Substitutions in a minibinder designed against acyl-CoA thioesterase YciA

Target, acyl-CoA thioesterase YciA: MSVNEANNPRFSGPPPVHGGEPGSHQRELVLRMMPMPSDANGNGDIFGGWIMAQVDIAGAVLPARIARGRITTVAVNQLIFKQAVSVSDLLSFYATVERIGTTSVTVHVEVYAERNPADPKTVKVTEANLTYVAIDRDGRPRPIVKAPAPAPAPLTGA

Starting minibinder: GSIRAVAVAASVPLSELSRLDEVRDKLRKRAEKLAEKILKENAERNLRADIGFVLLPAAGGDSLLLFAVVPFEEQ

Backbone model:
């Protein structure tokens, strides 16, 4: 992939690295699914490990693209749940890149539920900020390789 | 809606599983601090909070992800 492809307005090539610039309000749908009965705990709740795993999987989508390789989760700031999740919900996970560091990517994930086909609205279930680190084959942090900047045009002598 | 639960998480690389207890202890403190803030901000609701832990494979497969989950229940 040449550097000119990144800046070419006619380029229809590889998908974007993320849903926009860091700090962008443009979010990307990264995961859509319904919980299965096997995903519920013994009380029928889907708070436990299942939804946390899905948030982590959803959060990893954009960082994996940006890092162009293996990543691992190093931090989750917090999740705040204002709605219960049930087997009948259709869940949609949206992600926005918040920050790209030397070895890390922080994303914001929002989770929405569509419940009961007779109820047309979606409700926000939770949200989280997650940080992923790019790793090498040995599992150690590695720099995220940025696309090369175009070479500046030579200055002509005066 | 009203806050029903909060969660915080930390990861432990599979190469560093001996640190799991240390990570859990730090995570408990983070969860307690967050829960305490939520309880103060919602004092009129007379909430009760307990901490539970969940351990999962992290995305990418090289780590475990430990969650501290704090459901809030009205008294």
């Amino acid at each position: 992939m040449s550097v000119n492809e990144a800046n070419n307005p006619r380029f229809s090539g590889p998908p974007p690295v993320h849903g926009g610039e860091p700090g962008s309000h443009q979010r990307e749908l990264v995961l859509r699914m319904m919980p299965m009965p096997s995903d519920a705990n013994g009380n029928g709740d889907i708070f436990g490990g299942w939804i946390m795993a899905q948030v982590d999987i959803a959060g990893a989508v954009l960082p994996a693209r940006i890092a162009r390789g293996r990543i691992t989760t190093v931090a989750v700031n917090q999740l705040i749940f204002k709605q219960a999740v049930s087997v009948s919900d259709l869940l949609s996970f949206y992600a926005t890149v918040e920050r790209i560091g030397t070895t890390s990517v922080t994303v914001h994930v929002e989770v929405y539920a569509e419940r009961n086909p007779a109820d047309p609205k979606t409700v926000k279930v939770t949200e989280a900020n997650l940080t992923y680190v790019a790793i090498d084959r040995d599992g150690r942090p590695r720099p995220i390789v940025k696309a090369p900047a175009p070479a500046p045009a030579p200055l002509t002598g005066a | 809606g009203s806050i029903r639960a909060v969660a915080v998480a930390a990861s432990v690389p599979l190469s560093e599983l001996s640190r799991l207890d240390e990570v859990r202890d730090k995570l408990r403190k983070r969860a307690e601090k967050l829960a305490e803030k939520i309880l103060k901000e919602n004092a009129e609701r007379n909430l009760r909070a307990d901490i539970g832990f969940v351990l999962l494979p992290a995305a990418g497969g090289d780590s475990l992800l430990l969650f501290a989950v704090v459901p809030f229940e009205e008294q």

All structures and binding effects described here were computed, and would need to be confirmed by experiment.

(1) The starting binder, the first incumbent, received A to S at positions 5 and 7. A5 had rested against target F81, and A7 against target M52 and L79. The substitutions were predicted to weaken binding. Both serines kept the backbone hydrogen bonds, to target F81 and L79 respectively, but the packing disappeared, suggesting that hydroxyl groups suited this nonpolar patch poorly.

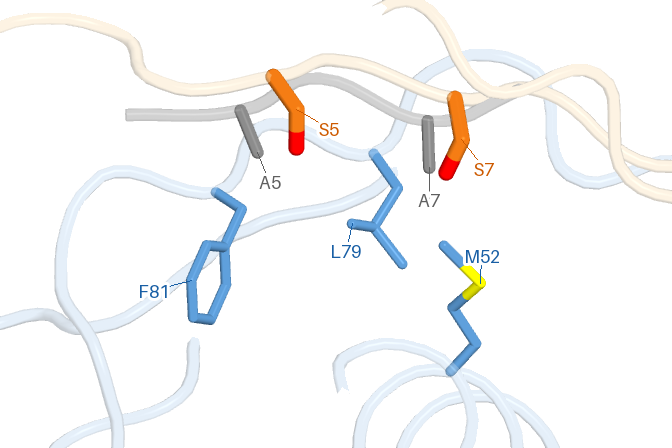
A to S at positions 5 and 7 beside target M52, L79 and F81, with old side chains gray, new ones orange and target residues blue. Only one of the repeated predictions is pictured each time, with dashes for its possible hydrogen bonds; the description keeps to bonds found in a majority of the models.

(2) This design combined V to I at position 6, L to F at position 56 and L to R at position 65. V6 had touched target I80; L56, target G49, M52 and A53; and L65, target D56 and T73. The variant was modelled as a worse binder than the incumbent. It could not be placed reliably on the target, so crowding by phenylalanine or burial of arginine's charge remained conjectures.

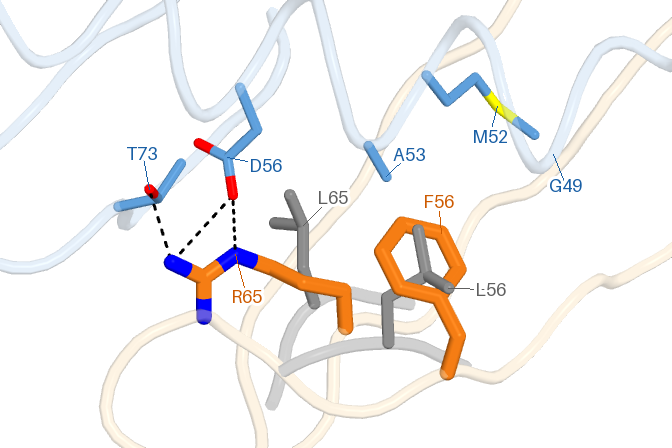
L to F at position 56 and L to R at position 65, with target G49, M52, A53, D56 and T73.

(3) P to S at position 57 accompanied D to F at position 62. P57 had grazed target D56, while D62 had formed a salt bridge with target R70 and touched target I135. The computed consequence was greatly weakened binding. No dependable complex emerged. Removing a rigid proline or making a charged loop residue hydrophobic may have disturbed this part of the binder.

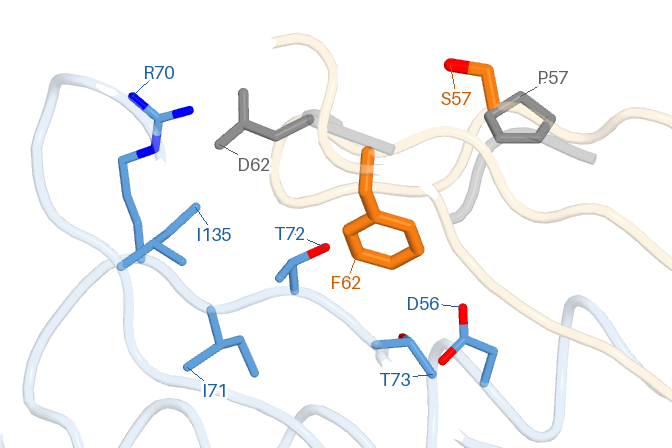
P to S at position 57 and D to F at position 62, near target D56, R70 and I135.

(4) A to L at position 5 was paired with A to E at position 9. The alanines had lain against target F81 and V76, respectively. After these substitutions, predicted affinity was far lower. The binding geometry was uncertain, but either larger side chain might have held the binder's first strand away from the target strand with which it paired.

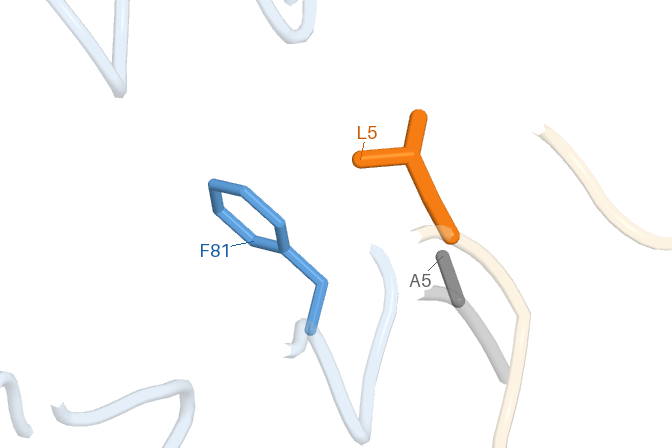
A to L at position 5, with target F81.

(5) The substitutions were A to N at position 7, A to V at position 58 and A to M at position 59. A7 had contacted target M52 and L79, A58 had brushed target D56 and T73, and A59 had met target D56 through packing and a backbone hydrogen bond. The design was expected to bind much more weakly. Without a trustworthy placement, added bulk at closely fitted alanines was only a possible cause.

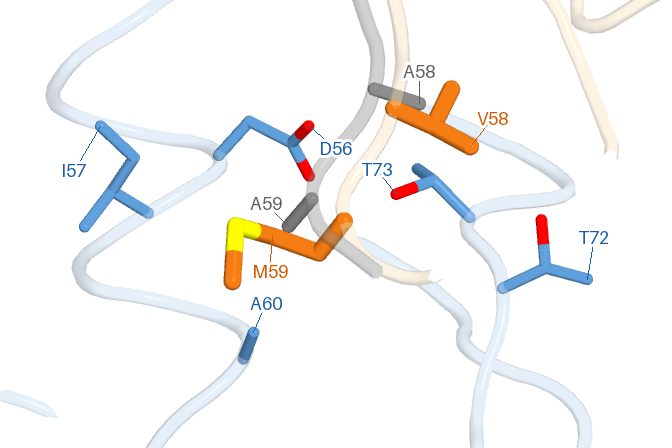
A to V at position 58 and A to M at position 59, near target D56, I57 and T73.

(6) V to W at position 6 came with D to Y at position 62. V6 had touched target I80, and D62 target R70 and I135. This variant was a worse predicted binder than the incumbent. Its position on the target was unresolved, leaving no contacts to show which aromatic residue mattered.

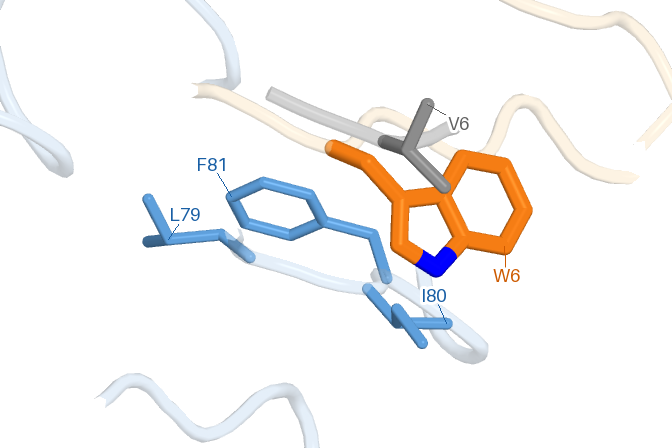
V to W at position 6, superimposed on the incumbent's pose, with target L79, I80 and F81.

(7) S to M at position 11 was combined with S to N at position 63. S11 had hydrogen-bonded to the backbone of target T73 and touched target V74; S63 had hydrogen-bonded to target T72. The modelled consequence was roughly preserved binding, and the incumbent stayed. M11 lay against target T73 and V74, while N63 bonded to target T72 and the T73 backbone. These gains possibly offset the lost S11 bond and reduced packing by binder A7, A59 and D62.

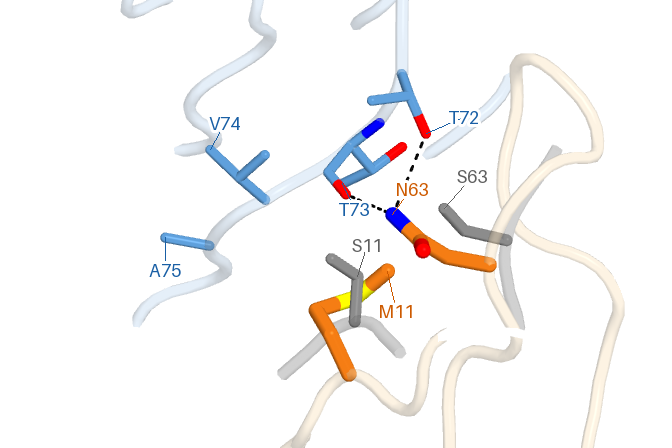
S to M at position 11 and S to N at position 63, with target T72, T73, V74 and A75.

(8) This design carried V to E at position 6, A to L at position 9 and A to S at position 59. The original residues had contacted target I80, V76 and D56, respectively. With these changes, computed affinity was much lower. No reliable arrangement was found. As in design 4, a larger residue at position 9 may have obstructed strand pairing, although neither design isolated it.

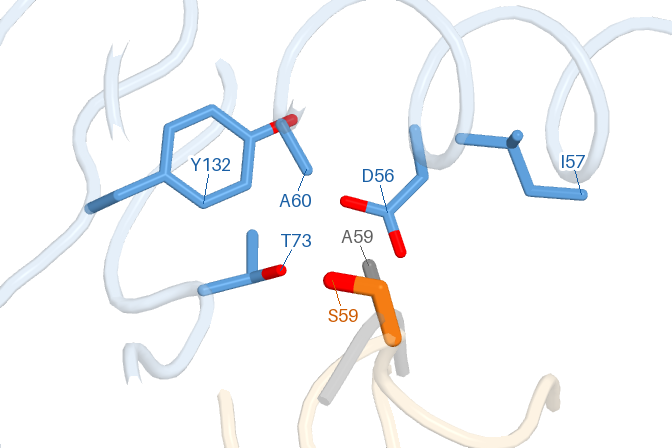
A to S at position 59, near target D56, I57 and T73.

(9) A to G at position 9 accompanied P to N at position 71. A9 had rested on target V76, whereas P71 had no consistent target contact. The pair was predicted to strengthen binding, and this design became the incumbent. G9 formed a backbone hydrogen bond with target V76, which binder F67 now also touched; N71 made no steady contact. Binder A7 lost its packing against target L79, as did V8 and L34 against target Q78. Removing the methyl group plausibly let the strands pair more closely, though a contribution from N71 could not be excluded.

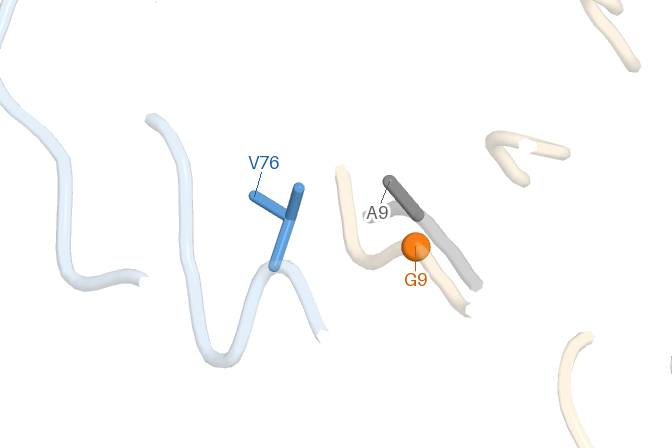
A to G at position 9, with target V76.

(10) A to V at position 5 was joined by A to M at position 7. A5 had packed against target F81, and the two alanines had made backbone hydrogen bonds with target F81 and L79. The variant was computed to be a worse binder than the incumbent. Those contacts persisted, and M7 reached target G48, M52 and F81. However, binder G9 lost its bond to target V76, and binder V54 and V69 left target M52. The extra bulk apparently displaced more useful interactions.

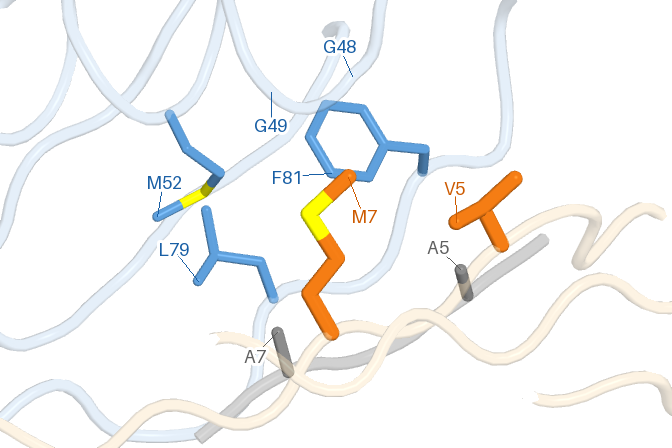
A to V at position 5 and A to M at position 7, near target G48, M52, L79 and F81.

(11) The substitutions were R to V at position 4 and A to D at position 58. R4 had made a backbone hydrogen bond with target F81 and lain along target K82, Q83 and A84; A58 had skimmed target D56 and T73. The predicted consequence was weakened binding. V4 kept the bond but packed only against target F81 and K82, while D58 hydrogen-bonded to target T72 and T73. Packing on target Q78 and L79 returned, yet binder G9 again lost its bond to target V76. That loss, or valine's shorter reach, may have outweighed the gains.

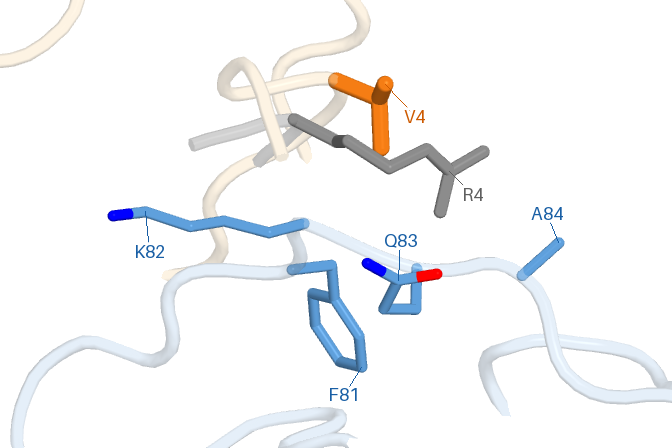
R to V at position 4, with target F81, K82, Q83 and A84.

(12) V to E at position 6 was paired with L to F at position 34. V6 had only lightly touched target L79, I80 and F81, and L34 target Q78. After the substitutions, modelled affinity was far lower. E6 hydrogen-bonded to target Q78 and packed against it and I80, while F34 had no stable target contact. These contacts did not explain the decline.

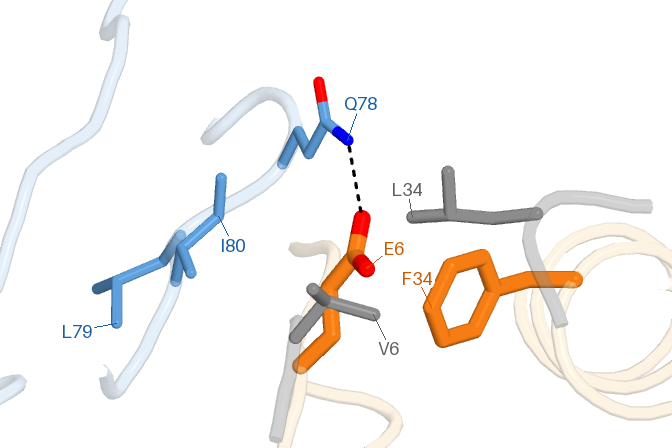
V to E at position 6 and L to F at position 34, with target Q78, L79 and I80.

(13) A to L at position 10 came with L to Y at position 65. A10 had grazed target V74, A75 and V76, and L65 had sat against target D56, T73 and V76. The changes were expected to weaken binding. L10 touched target A75, and Y65 hydrogen-bonded to target D56 and T73 but left V76. Binder V54 and L56 lost packing on target M52 and A53, respectively, and binder A59 lost its bond to target D56. Accommodating tyrosine may have shifted the binder off the target helix.

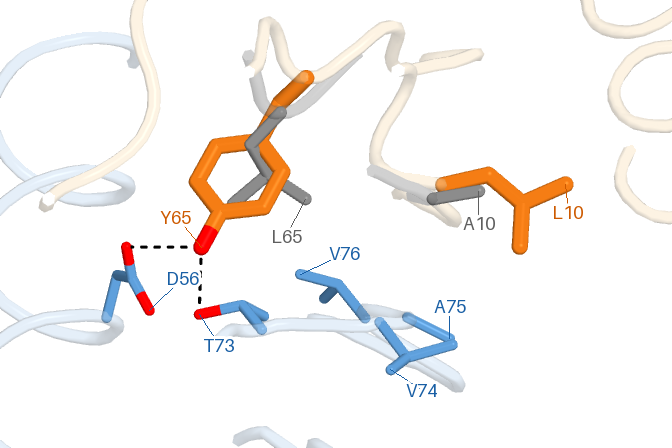
A to L at position 10 and L to Y at position 65, near target D56, T73, A75 and V76.

(14) The binder's helix received D to A at position 25 and L to P at position 34. D25 had no persistent target contact, and L34 had scarcely reached target Q78. The variant was a better predicted binder than the incumbent and replaced it. Neither position changed its contacts, but binder R30 gained a hydrogen bond to the backbone of target V76. A subtle adjustment of the helix, which proline can cause, might have positioned R30, but the two substitutions were not tested separately.

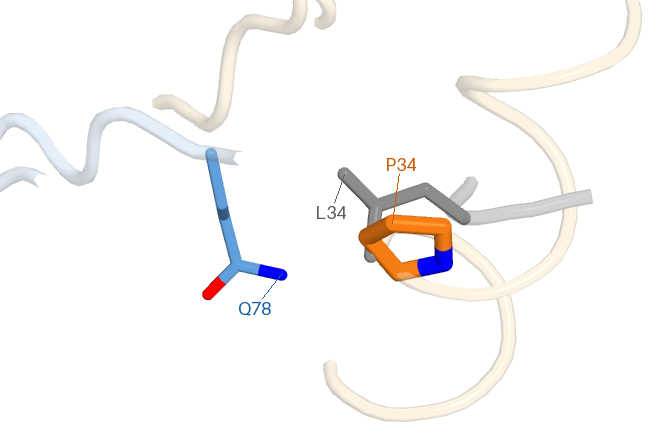
L to P at position 34, with target Q78.

(15) V to L at position 6 accompanied L to N at position 65. In the incumbent, V6 had contacted target Q78, and L65 target D56, T73 and V76. The computed consequence was sharply weakened binding. L6 touched target Q78 and I80, whereas N65 traded all of leucine's packing for a hydrogen bond to target D56. Together with the arginine and tyrosine variants, this suggested that position 65 favored a purely nonpolar side chain.

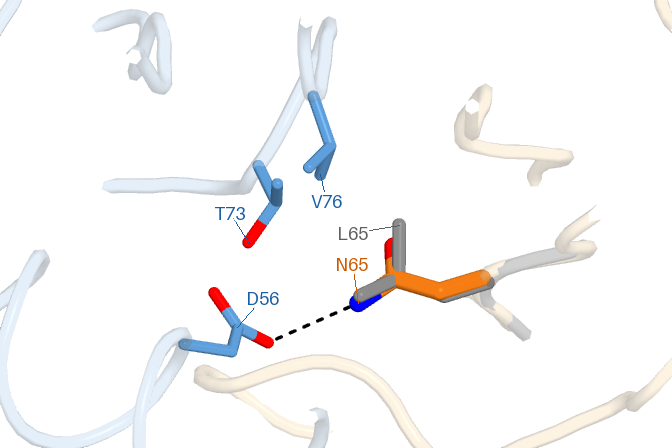
L to N at position 65, with target D56, T73 and V76.

(16) This design combined R to V at position 4 with A to V at position 7. R4 had lain along target K82, Q83 and A84, and the two residues had made backbone hydrogen bonds with target F81 and L79. Afterwards, predicted affinity was much lower. Both bonds survived; V4 touched target F81 and K82, and V7 target M52, L79 and F81. However, binder G9 and R30 lost their bonds to target V76, and binder S11 its backbone bond to target V74. Branched residues at one end of the strand seemed to loosen pairing at the other.

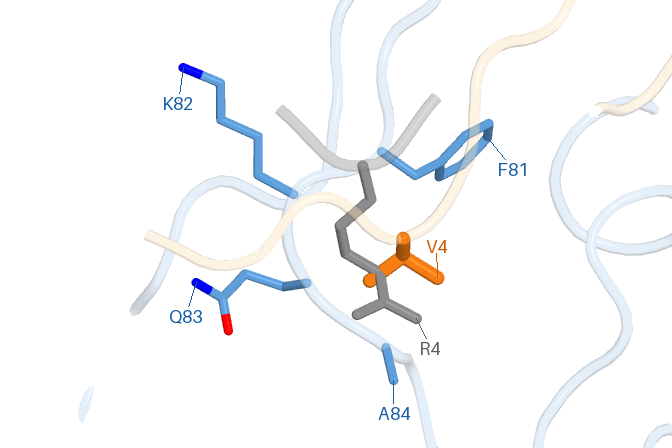
R to V at position 4, beside target F81, K82, Q83 and A84.

(17) The substitutions were S to D at position 2, A to R at position 10 and L to I at position 56. S2 had brushed target K82, A10 had skimmed target V74, A75 and V76, and L56 had covered target G49, M52 and A53. The combination was predicted to strengthen binding and became the incumbent. Each new residue kept its predecessor's contacts, so these did not explain the gain. A snugger isoleucine fit, or attraction between binder D2 and target K82, was possible.

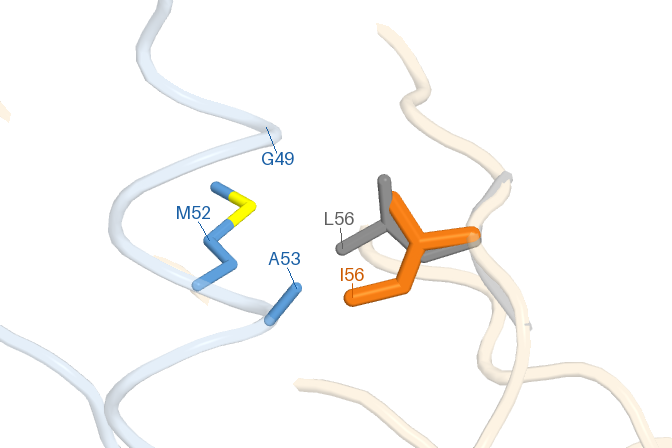
L to I at position 56, with target G49, M52 and A53.

(18) This design carried I to V at position 3, K to E at position 26 and D to L at position 62. I3 had rested against target I80; neither K26 nor, by now, D62 contacted the target steadily. The variant was modelled as a far worse binder than the incumbent. It had no reliable bound position, and the cause remained unassigned.

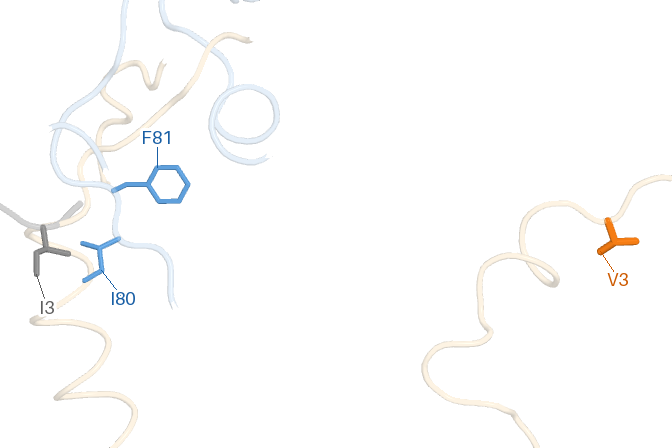
I to V at position 3, superimposed on the incumbent's pose, with target I80 and F81.

(19) K to R at position 40 was paired with D to L at position 62. Neither original residue had a lasting target contact. The predicted consequence was greatly weakened binding. The replacements had no such contact either, but binder R30 lost its bond to target V76, and binder I56 and A59 lost packing on target G49 and D56, respectively. Because lysine to arginine is conservative and every design replacing D62 fared poorly, the aspartate may have supported the shape of its loop.

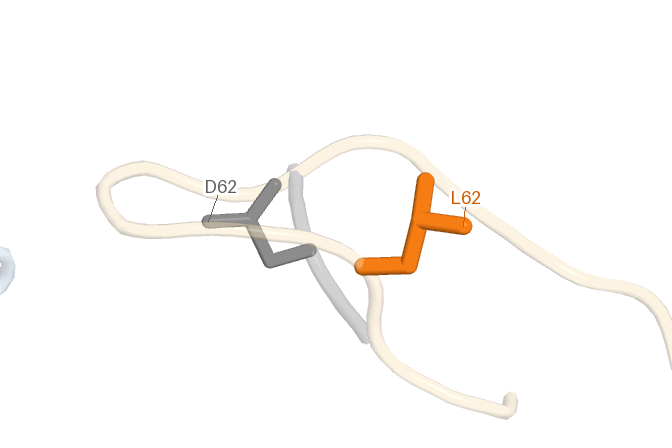
D to L at position 62, with no target residue near enough to be drawn.

Design 17 was the best overall, with a confidently modelled interface and far better predicted binding than the starting binder. It carried the substitutions of designs 9, 14 and 17, which introduced D2, G9, R10, A25, P34, I56 and N71.

Final minibinder: GDIRAVAVGRSVPLSELSRLDEVRAKLRKRAEKPAEKILKENAERNLRADIGFVLIPAAGGDSLLLFAVVNFEEQ

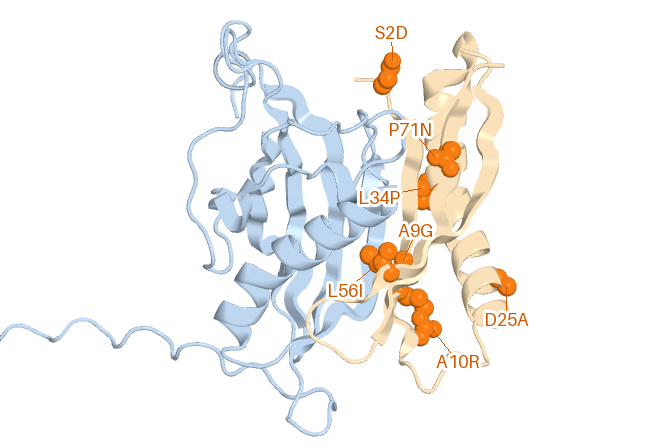
The final complex, with the target pale blue, the binder pale orange and side chains that differ from the start as orange spheres.

The predictions favored a binder whose first strand paired with the target backbone along its length: R4 and A5 with target F81, A7 with target L79, G9 with target V76 and S11 with target V74, supported by a bond from binder R30 to target V76. They preferred alanine at positions 5 and 7, glycine at 9 and the long arginine at 4, with binder I3 and V6 against target I80 and Q78. Alongside this strand, they favored nonpolar packing: binder V54, I56, F67 and V69 around target M52, a small A59 against target D56 and I57, and L65 across target D56, T73 and V76.

The predictions disfavored designs with larger or polar residues at binder positions 5, 7 and 9, valine at 4, replacements for V6, polar groups at 65, or hydrophobic residues in place of D62. Because substitutions were always made together, each positional preference remained an inference. Added side-chain contacts repeatedly failed to improve predicted binding when they came at the expense of backbone pairing or existing nonpolar packing.